The target is CdiI, a ribonuclease toxin immunity protein from an unclassified Stenotrophomonas; proteins of this kind shield a bacterium from a matching toxin. The sequence may be only one domain of it.

Target sequence: MYIQNKYLFEERPDTSNPAWIVKRYFDEVYDSGHFVHVVSLLAKRWGYTTDDVACHFPDHDSFFEEDRFEGVQFIVALPLPQPDEVVVSDAEFVAWLQESCRRYLLKHPSDEAEISEALGQLATWFIPER

The site combines greasy, aromatic and acidic patches. One loop runs through W46, G47, Y48, T49 and T50 to the acidic pair D51 and D52, and the strand V53 to H56 follows, ending beside F57. F63 and F64 sit in another loop, next to the helical acids E65, E66 and D67. I75, A77, L78, P83 and E85 complete the surface.

The binder was a nanobody, a single antibody domain that reaches its target mainly through three loops, CDR1, CDR2 and CDR3. Residues are numbered sequentially along each chain.

Starting binder: EVQLVESGGGLVQPGGSLRLSCAASGFTIRRYAMAWFRQAPGKEREGVSGIKVLTGRTYYADSVKGRFTISSDNAKNTVYLQMNSLRPEDTAVYYCARIASSAYAEDEEDRYTYWGKGTLVTVSS

The two are predicted to dock like this:
Amino acid sequence: MYIQNKYLFEERPDTSNPAWIVKRYFDEVYDSGHFVHVVSLLAKRWGYTTDDVACHFPDHDSFFEEDRFEGVQFIVALPLPQPDEVVVSDAEFVAWLQESCRRYLLKHPSDEAEISEALGQLATWFIPER
Amino acid sequence: EVQLVESGGGLVQPGGSLRLSCAASGFTIRRYAMAWFRQAPGKEREGVSGIKVLTGRTYYADSVKGRFTISSDNAKNTVYLQMNSLRPEDTAVYYCARIASSAYAEDEEDRYTYWGKGTLVTVSS
């Protein structure tokens, strides 16, 4: 069924768990056809927003005080009557990015070199605990 | 090419109202934070109001709360500032801005704040 080819994580989110917001973000990005490009942006802490979902990084110089948070913010705006959001740690963000890429490569194994290059941008800022 | 064109400024008596418009082109406002700033002669430019268009969240400076209302119209790609109960101290050039955000960084241009040319509001008896 063509609908299953549109998702890395899930067609029917479990909205009782805030992680559904992160999964929806990556599923919308996957469905857009721009997944590899967006991975390259997110890996260097550049956000990416569609008309439906967003991923934001902190901006402590922002005009809006609400941008002065710690971690990484994910937002689902449509089709919800009210937007919903979650903030995850930097380590959780990296884990989600890597898992979305792993699932992507199961469907698109020929993109391994491009995904690896994009994820290499994490080294510019992220230092794993070990 | 990002462009922001303000309109609706003018001369108005204290207690009057004006509606400012900011027509945007070269990008879609829904994905961005938009704001109004103002600068009175001899003063620093100050934030007046802002809106994160995707979520509808708004910000107002204390000096304008209850008198000014920011809104947006995605179909017209336009942001508005409704200014009521105007006072002489509201006299300034009002600027529309697209606020820099890492959330919109498809290229380096998305990482800069972009400003309109401004529209003059004069509140005078």
């Amino acid at each position: 069924m063509y609908i299953q080819n549109k998702y890395l994580f899930e067609e029917r989110p479990d909205t009782s768990n805030p992680a559904w917001i992160v999964k929806r973000y990556f599923d919308e990005v996957y469905d857009s056809g721009h997944f590899v490009h967006v991975v390259s942006l997110l890996a260097k802490r550049w956000g990416y927003t569609t008309d439906d979902v967003a991923c934001h990084f902190p901006d402590h110089d922002s005009f809006f005080e609400e941008d002065r948070f710690e971690g990484v913010q994910f937002i689902v705006a449509l089709p919800l009557p009210q937007p919903d959001e979650v903030v995850v740690s930097d380590a959780e963000f990296v884990a989600w990015l890597q898992e979305s890429c792993r699932r992507y490569l199961l469907k698109h194994p020929s993109d391994e070199a491009e995904i690896s290059e994009a994820l290499g941008q994490l080294a510019t800022w992220f230092i794993p605990e070990r | 090419e990002v462009q922001l064109v303000e309109s609706g400024g003018g001369l108005v008596q204290p207690g009057g109202s004006l509606r400012l418009s900011c027509a945007a082109s070269g990008f879609t406002i829904r994905r961005y934070a938009m704001a109004w700033f103002r600068q009175a002669p001899g003063k620093e430019r100050e934030g007046v109001s802002g809106i994160k268009v995707l979520t509808g969240r708004t910000y107002y400076a204390d000096s304008v709360k209850g008198r000014f209302t920011i809104s947006s119209d995605n179909a017209k790609n336009t942001v508005y500032l409704q200014m009521n109960s105007l006072r002489p101290e509201d006299t300034a050039v009002y600027y529309c801005a697209r606020i820099a955000s890492s959330a919109y960084a498809e290229d380096e241009e998305d990482r800069y704040t972009y400003w309109g040319k401004g529209t003059l509001v004069t509140v005078s008896s």

In the starting model, CDR1 and CDR2 covered the phenylalanines, the acids and the A77 to P83 stretch, while CDR3 lay along the W46 to T49 loop and H56. Structures and binding changes alike are a model's predictions; none of them was observed in an experiment. Each trial was compared with the reference, the best design so far, which at first was the starting binder.

## Trial 1: A33I

A33, in CDR1, was a small side chain resting against target F64. The swap put a larger, branched, greasy residue there.

It was predicted to be strongly damaging, and the reference stayed as it was. I33 lost the F64 contact and kept only a marginal touch on D67. Nearby, R31 lost its salt bridge with D51, and R30 and Y104 each lost a contact. The likely reason is bulk: the space beside F64 seems to suit a small residue.

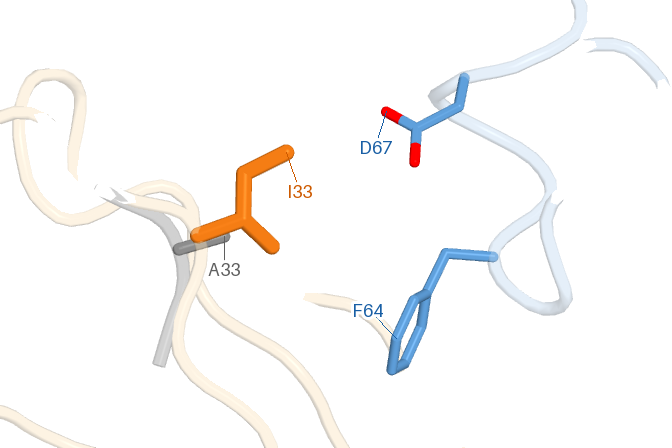
Close-up of A33I with target residues F64 and D67; the old side chain is gray, the new one orange and the target's residues blue. The close-ups each come from a single predicted structure, whose polar contacts are dashed; the text counts only contacts that most of the models share.

## Trial 2: L54T

L54, in CDR2, lay against target residues D51 and A77. The swap replaced a greasy side chain with a smaller one carrying a hydroxyl.

This was predicted to be strongly damaging, so the reference did not change. The model gave no dependable placement for the new complex, and no replacement contacts can be read from it. Threonine probably offered too little greasy surface for A77.

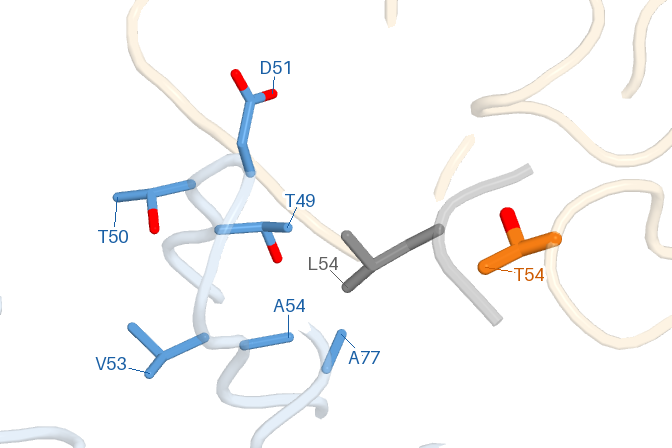
Close-up of L54T with target residues T49, T50, D51, V53, A54 and A77.

## Trial 3: R31E

R31, in CDR1, touched target T49 and T50 and formed a salt bridge with D51. The swap exchanged its positive charge for a negative one.

The model predicted a strongly damaging effect, and the reference was kept. Again the complex had no reliable pose, so the new contacts are unknown. Charge offers a simple explanation: glutamate would face D51 with like against like.

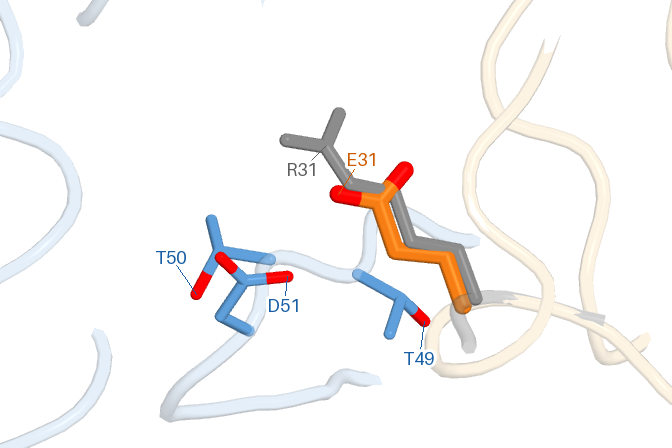
Close-up of R31E with target residues T49, T50 and D51.

## Trial 4: Y104F

Y104, in CDR3, rested its ring against target T49. The swap removed only the hydroxyl and kept the ring.

It was predicted to be tolerated, with binding about level, and the reference was retained. F104 lay against H56 instead of T49, while neighboring A105 lost its contact with W46. The hydroxyl had made no listed hydrogen bond, which may be why its loss mattered little.

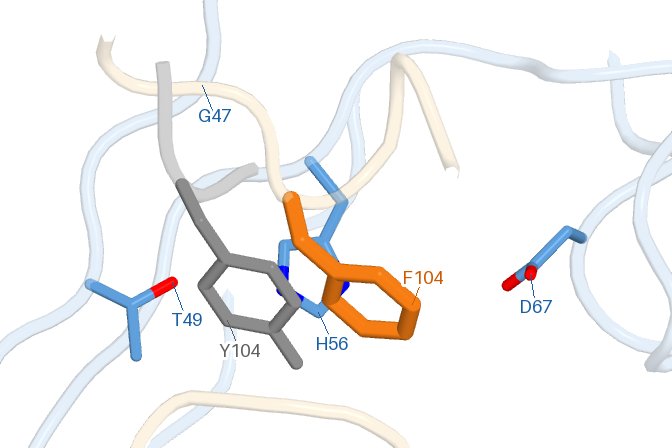
Close-up of Y104F with target residues G47, T49, H56 and D67.

## Trial 5: A105F

A105, in CDR3, made a small contact with target W46. The swap offered that tryptophan a full aromatic ring.

Predicted binding hardly moved; the swap was tolerated but not carried forward. F105 still sat against W46, while Y104 lost its contact with T49. Any benefit from the added aromatic surface may have been offset by that loss next door.

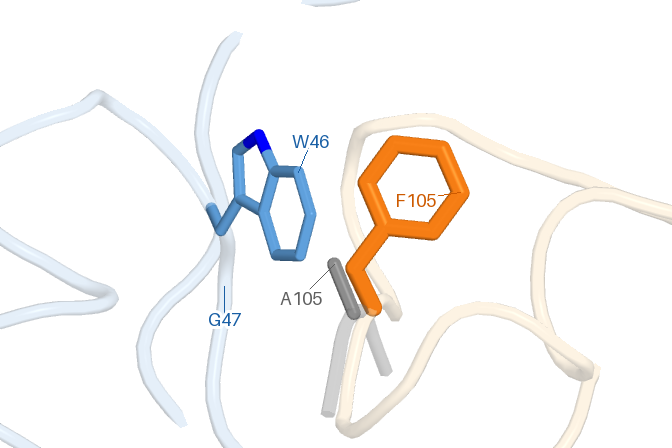
Close-up of A105F with target residues W46 and G47.

## Trial 6: I99M

I99, near the start of CDR3, only grazed target F63. The swap traded a branched greasy side chain for a longer, more flexible one.

This too was predicted to be tolerated, with no clear change, and the reference stood. M99 made a fuller contact with F63. Both residues are greasy, so the exchange may have been close to even; the contacts do not show why the fuller touch brought no gain.

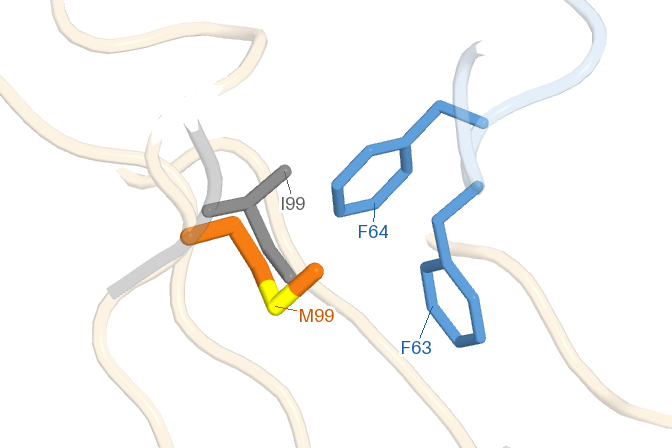
Close-up of I99M with target residues F63 and F64.

## Trial 7: G50I

G50, in CDR2, has no side chain and came only marginally close to target F63 and F64. The swap filled that spot with a branched greasy group.

The result was predicted to be damaging, and the reference was unchanged. I50 did settle against F64, and Y59 gained a contact with E66. However, A33 and K52 lost their contacts with F64, and A35 lost its contact with F63. The new bulk probably displaced neighbors that had shared the phenylalanine surface.

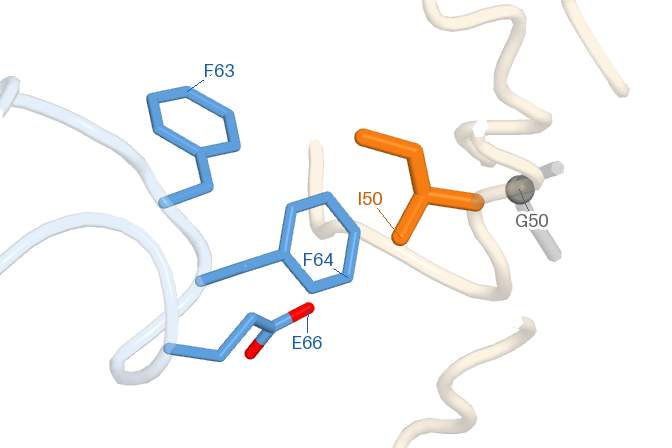
Close-up of G50I with target residues F63, F64 and E66.

## Trial 8: R30S

R30, in CDR1, used its side chain to hydrogen-bond the backbone of target D51, and it also lay against D51 and L78. The swap put a short, uncharged side chain in its place.

It was predicted to be damaging, and the reference held. S30 kept a hydrogen bond to D51 but lost the broader contact with D51 and L78. Serine is probably too small to cover that surface, and it brings no positive charge to the acid.

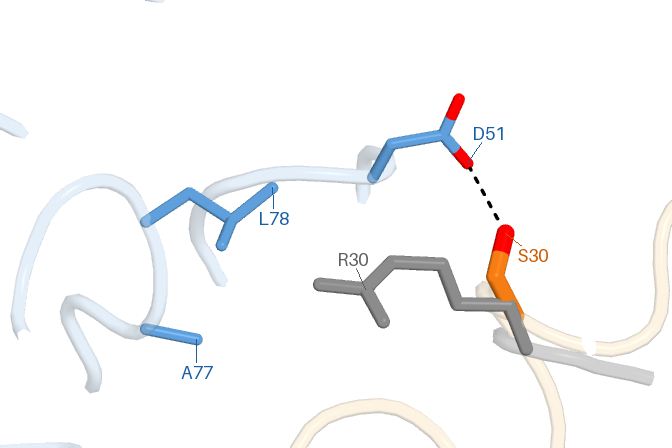
Close-up of R30S with target residues D51, A77 and L78.

## Trial 9: Y59D

Y59, in CDR2, laid its ring against target F63 and F64. The swap replaced it with a smaller, negatively charged side chain, close to the target's own acids.

The model predicted it to be advantageous, and Y59D was carried forward into the reference. D59 still touched both phenylalanines, and its side chain gained a hydrogen bond to the backbone of E65. That bond is the likeliest source of the gain, which came even though A35 and F37 lost their contacts with F63 and K52 no longer lay against E66.

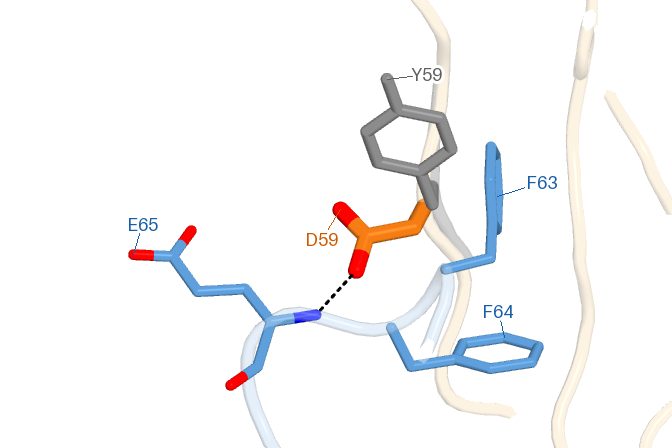
Close-up of Y59D with target residues F63, F64 and E65.

## Trial 10: T55V

T55, in CDR2, rested on target I75 and P83. The swap kept a similar shape but exchanged the hydroxyl for a methyl group.

Predicted binding fell, a damaging result, and the reference with D59 remained. V55 touched the same two residues, and K52 even regained a contact with E66. The contacts therefore do not explain the loss; the missing polar group is one possibility.

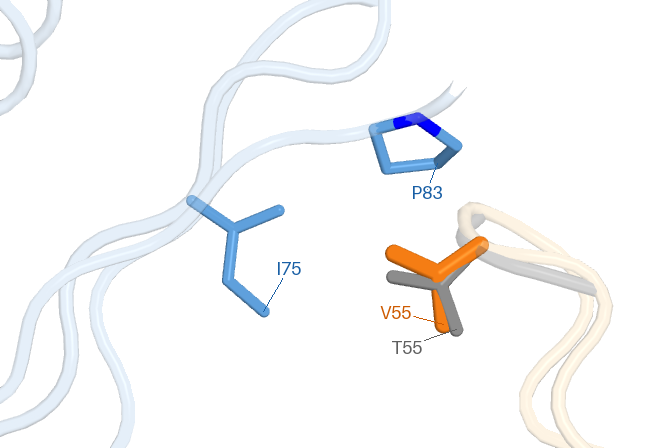
Close-up of T55V with target residues I75 and P83.

## Trial 11: A35M

A35, in CDR1, had no lasting contact with the target in the current reference, having lost its touch on F63 when D59 came in. The swap supplied a long, flexible, greasy side chain.

This was predicted to be advantageous, and A35M joined Y59D in the reference. M35 reached both F63 and F64. The added greasy contact with the two rings is a plausible reason for the gain.

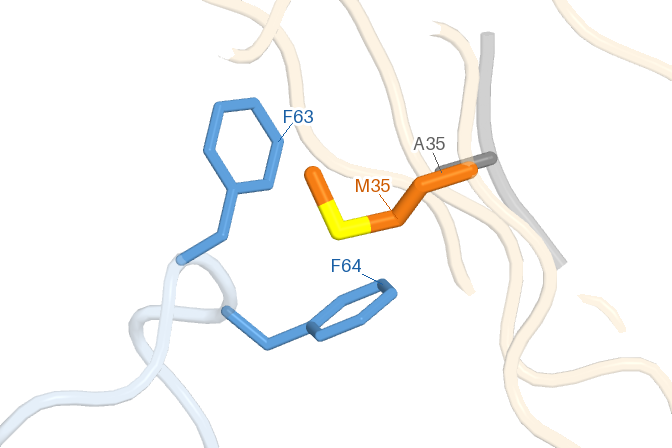
Close-up of A35M with target residues F63 and F64.

## Trial 12: R30F

R30 still hydrogen-bonded the backbone of target D51 through its side chain and covered D51 and L78. The swap put an uncharged aromatic ring there.

It was predicted to be strongly damaging, and the reference was left alone. F30 touched D51 but lost the hydrogen bond and the L78 contact. Elsewhere, L54 came away from D51, T55 from P83, and A103 lost a backbone hydrogen bond with Y48. As with serine at this position, the lost positive charge beside D51 is a likely factor.

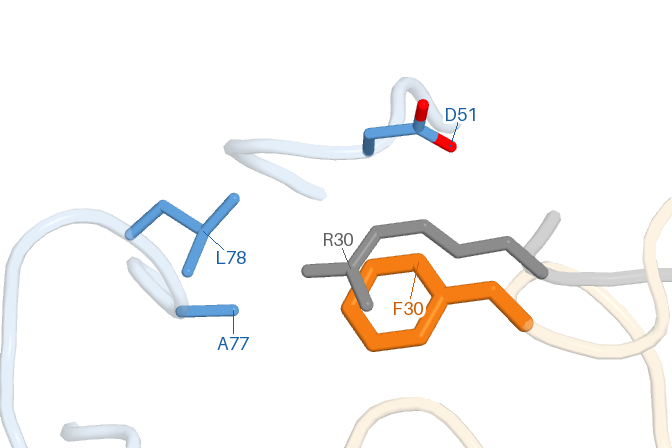
Close-up of R30F with target residues D51, A77 and L78.

## Trial 13: R111H

R111, late in CDR3, lay against target W46. The swap exchanged its long charged chain for a smaller aromatic ring.

Binding was predicted to stay about level, so the swap was tolerated and the reference kept R111. H111 still touched W46. An aromatic ring can cover a tryptophan too, which may explain the even result.

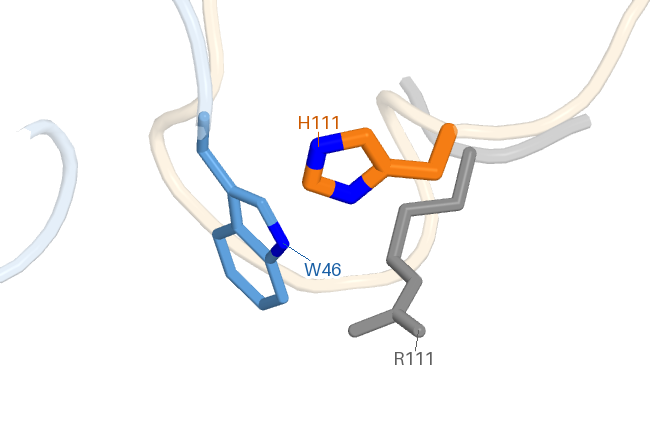
Close-up of R111H with target residue W46.

## Trial 14: A103N

A103, in CDR3, rested on target H56 and shared a backbone-to-backbone hydrogen bond with Y48. The swap added a polar amide side chain.

The swap was predicted to be advantageous, and A103N was carried forward alongside Y59D and A35M. N103 stayed against H56, and its side chain hydrogen-bonded the backbone of F57, although the bond with Y48 was no longer listed. L54 also gained a contact with D52, Y104 one with H56, and the backbone of E106 a hydrogen bond to H37. The new side-chain bond probably contributed, but its share cannot be separated from these other changes.

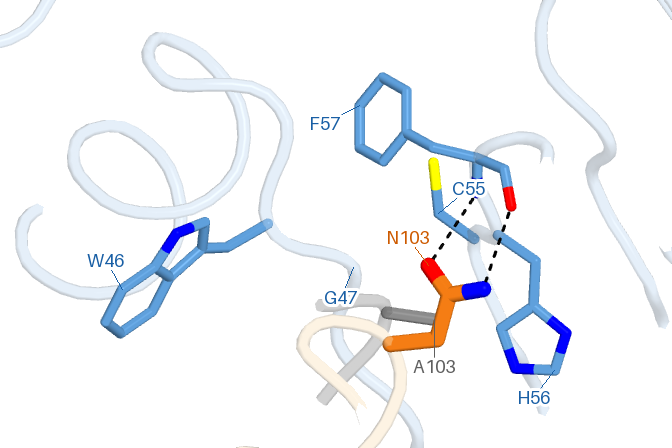
Close-up of A103N with target residues W46, G47, C55, H56 and F57.

## Trial 15: R111P

R111 again lay against target W46. This swap put a short, rigid, uncharged residue in its place.

It was predicted to be tolerated, with little difference in binding, and the reference did not move. P111 had no lasting contact with the target, but binder E108 formed a salt bridge with target K44. That new charge pair may have made up for the lost contact.

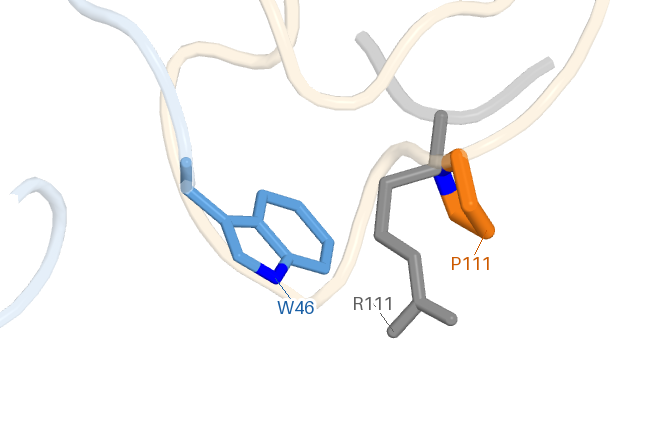
Close-up of R111P with target residue W46.

## Trial 16: S102T

S102, in CDR3, touched target W46 and shared a backbone-to-backbone hydrogen bond with G47. The swap added one methyl group and kept the hydroxyl.

Predicted binding was nearly unchanged: tolerated, and not adopted. T102 kept both contacts, while L54 lost its touch on D52. The close similarity of the two side chains fits the even result.

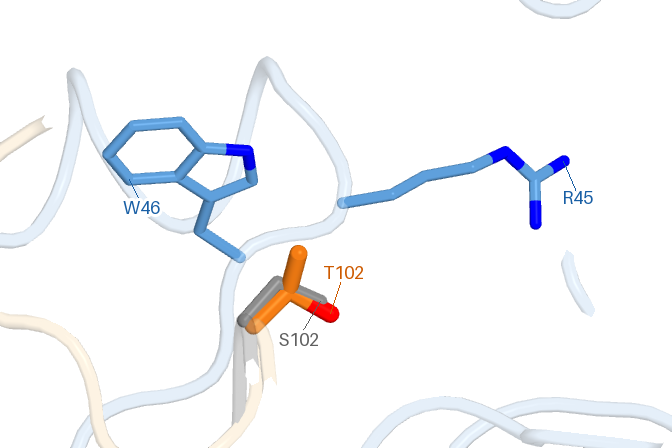
Close-up of S102T with target residues R45 and W46.

## Trial 17: L54A

L54 now lay against target D51, D52 and A77. The swap cut it back to a single methyl group.

The prediction was strongly damaging, and the reference kept its leucine. A54 had no lasting contact with the target, R31 lost its salt bridge with D51 and its touch on T50, and Y104 came away from H56. As with threonine here, the likely cause is lost greasy bulk.

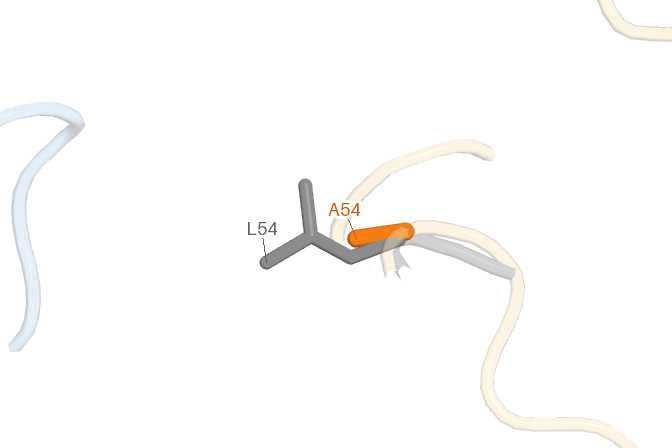
Close-up of L54A, with the old binder laid onto the new pose; no target residue is close enough to be drawn.

## Trial 18: E106D

E106, in CDR3, lay against target Y48, and its backbone hydrogen-bonded H37. The swap shortened the side chain and kept its negative charge.

It was predicted to be tolerated, with binding about the same, and the reference stood. D106 kept both contacts, though L54 lost its touch on D52. Since the charge was unchanged and the bond to H37 came from the backbone, little may have depended on side-chain length.

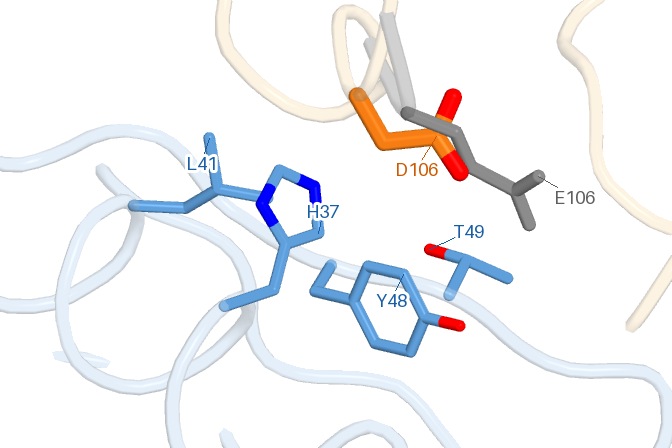
Close-up of E106D with target residues H37, L41, Y48 and T49.

## The best design

The overall best was the reference after trial 14, the starting binder with A35M/Y59D/A103N. Its predicted improvement over the start was large.

Final binder: EVQLVESGGGLVQPGGSLRLSCAASGFTIRRYAMMWFRQAPGKEREGVSGIKVLTGRTDYADSVKGRFTISSDNAKNTVYLQMNSLRPEDTAVYYCARIASSNYAEDEEDRYTYWGKGTLVTVSS

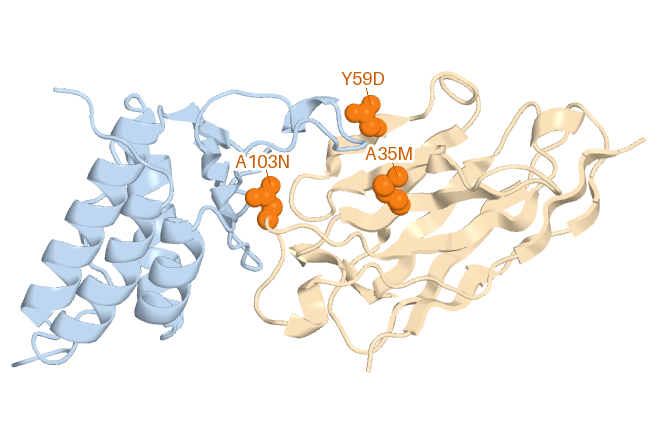
The whole final complex, with the target pale blue, the binder pale orange, and the side chains that differ from the start shown as orange spheres.

## What this target wants from a binder

The predictions favor positive charge facing D51. R30 and R31 both served there: serine and phenylalanine were each worse at 30, and glutamate was strongly damaging at 31. K52 and R57 formed salt bridges with the acids E66, D67 and E85, which makes chemical sense, but neither was swapped, so their importance is untested.

Position 54 favors a sizable greasy side chain over A77 and beside D51, since both threonine and alanine failed badly in the model. Threonine at 55 is worth keeping over valine, for reasons the contacts leave open.

Around F63 and F64, placement matters as much as greasiness. Methionine at 35 was favored, yet isoleucine at 33 or 50 was not, so those two spots are best left small. At 59, aspartate was favored over tyrosine, probably because it reached the backbone of E65 while still touching both rings.

In CDR3, asparagine at 103 was favored, perhaps for its bond to the backbone of F57. Positions 99, 102, 104, 105, 106 and 111 accepted the swaps tried without clear gain or loss, so they look like places to adjust other properties, not to seek affinity. The predictions advise against negative charge facing D51, bulk at 33 or 50, and trimming L54.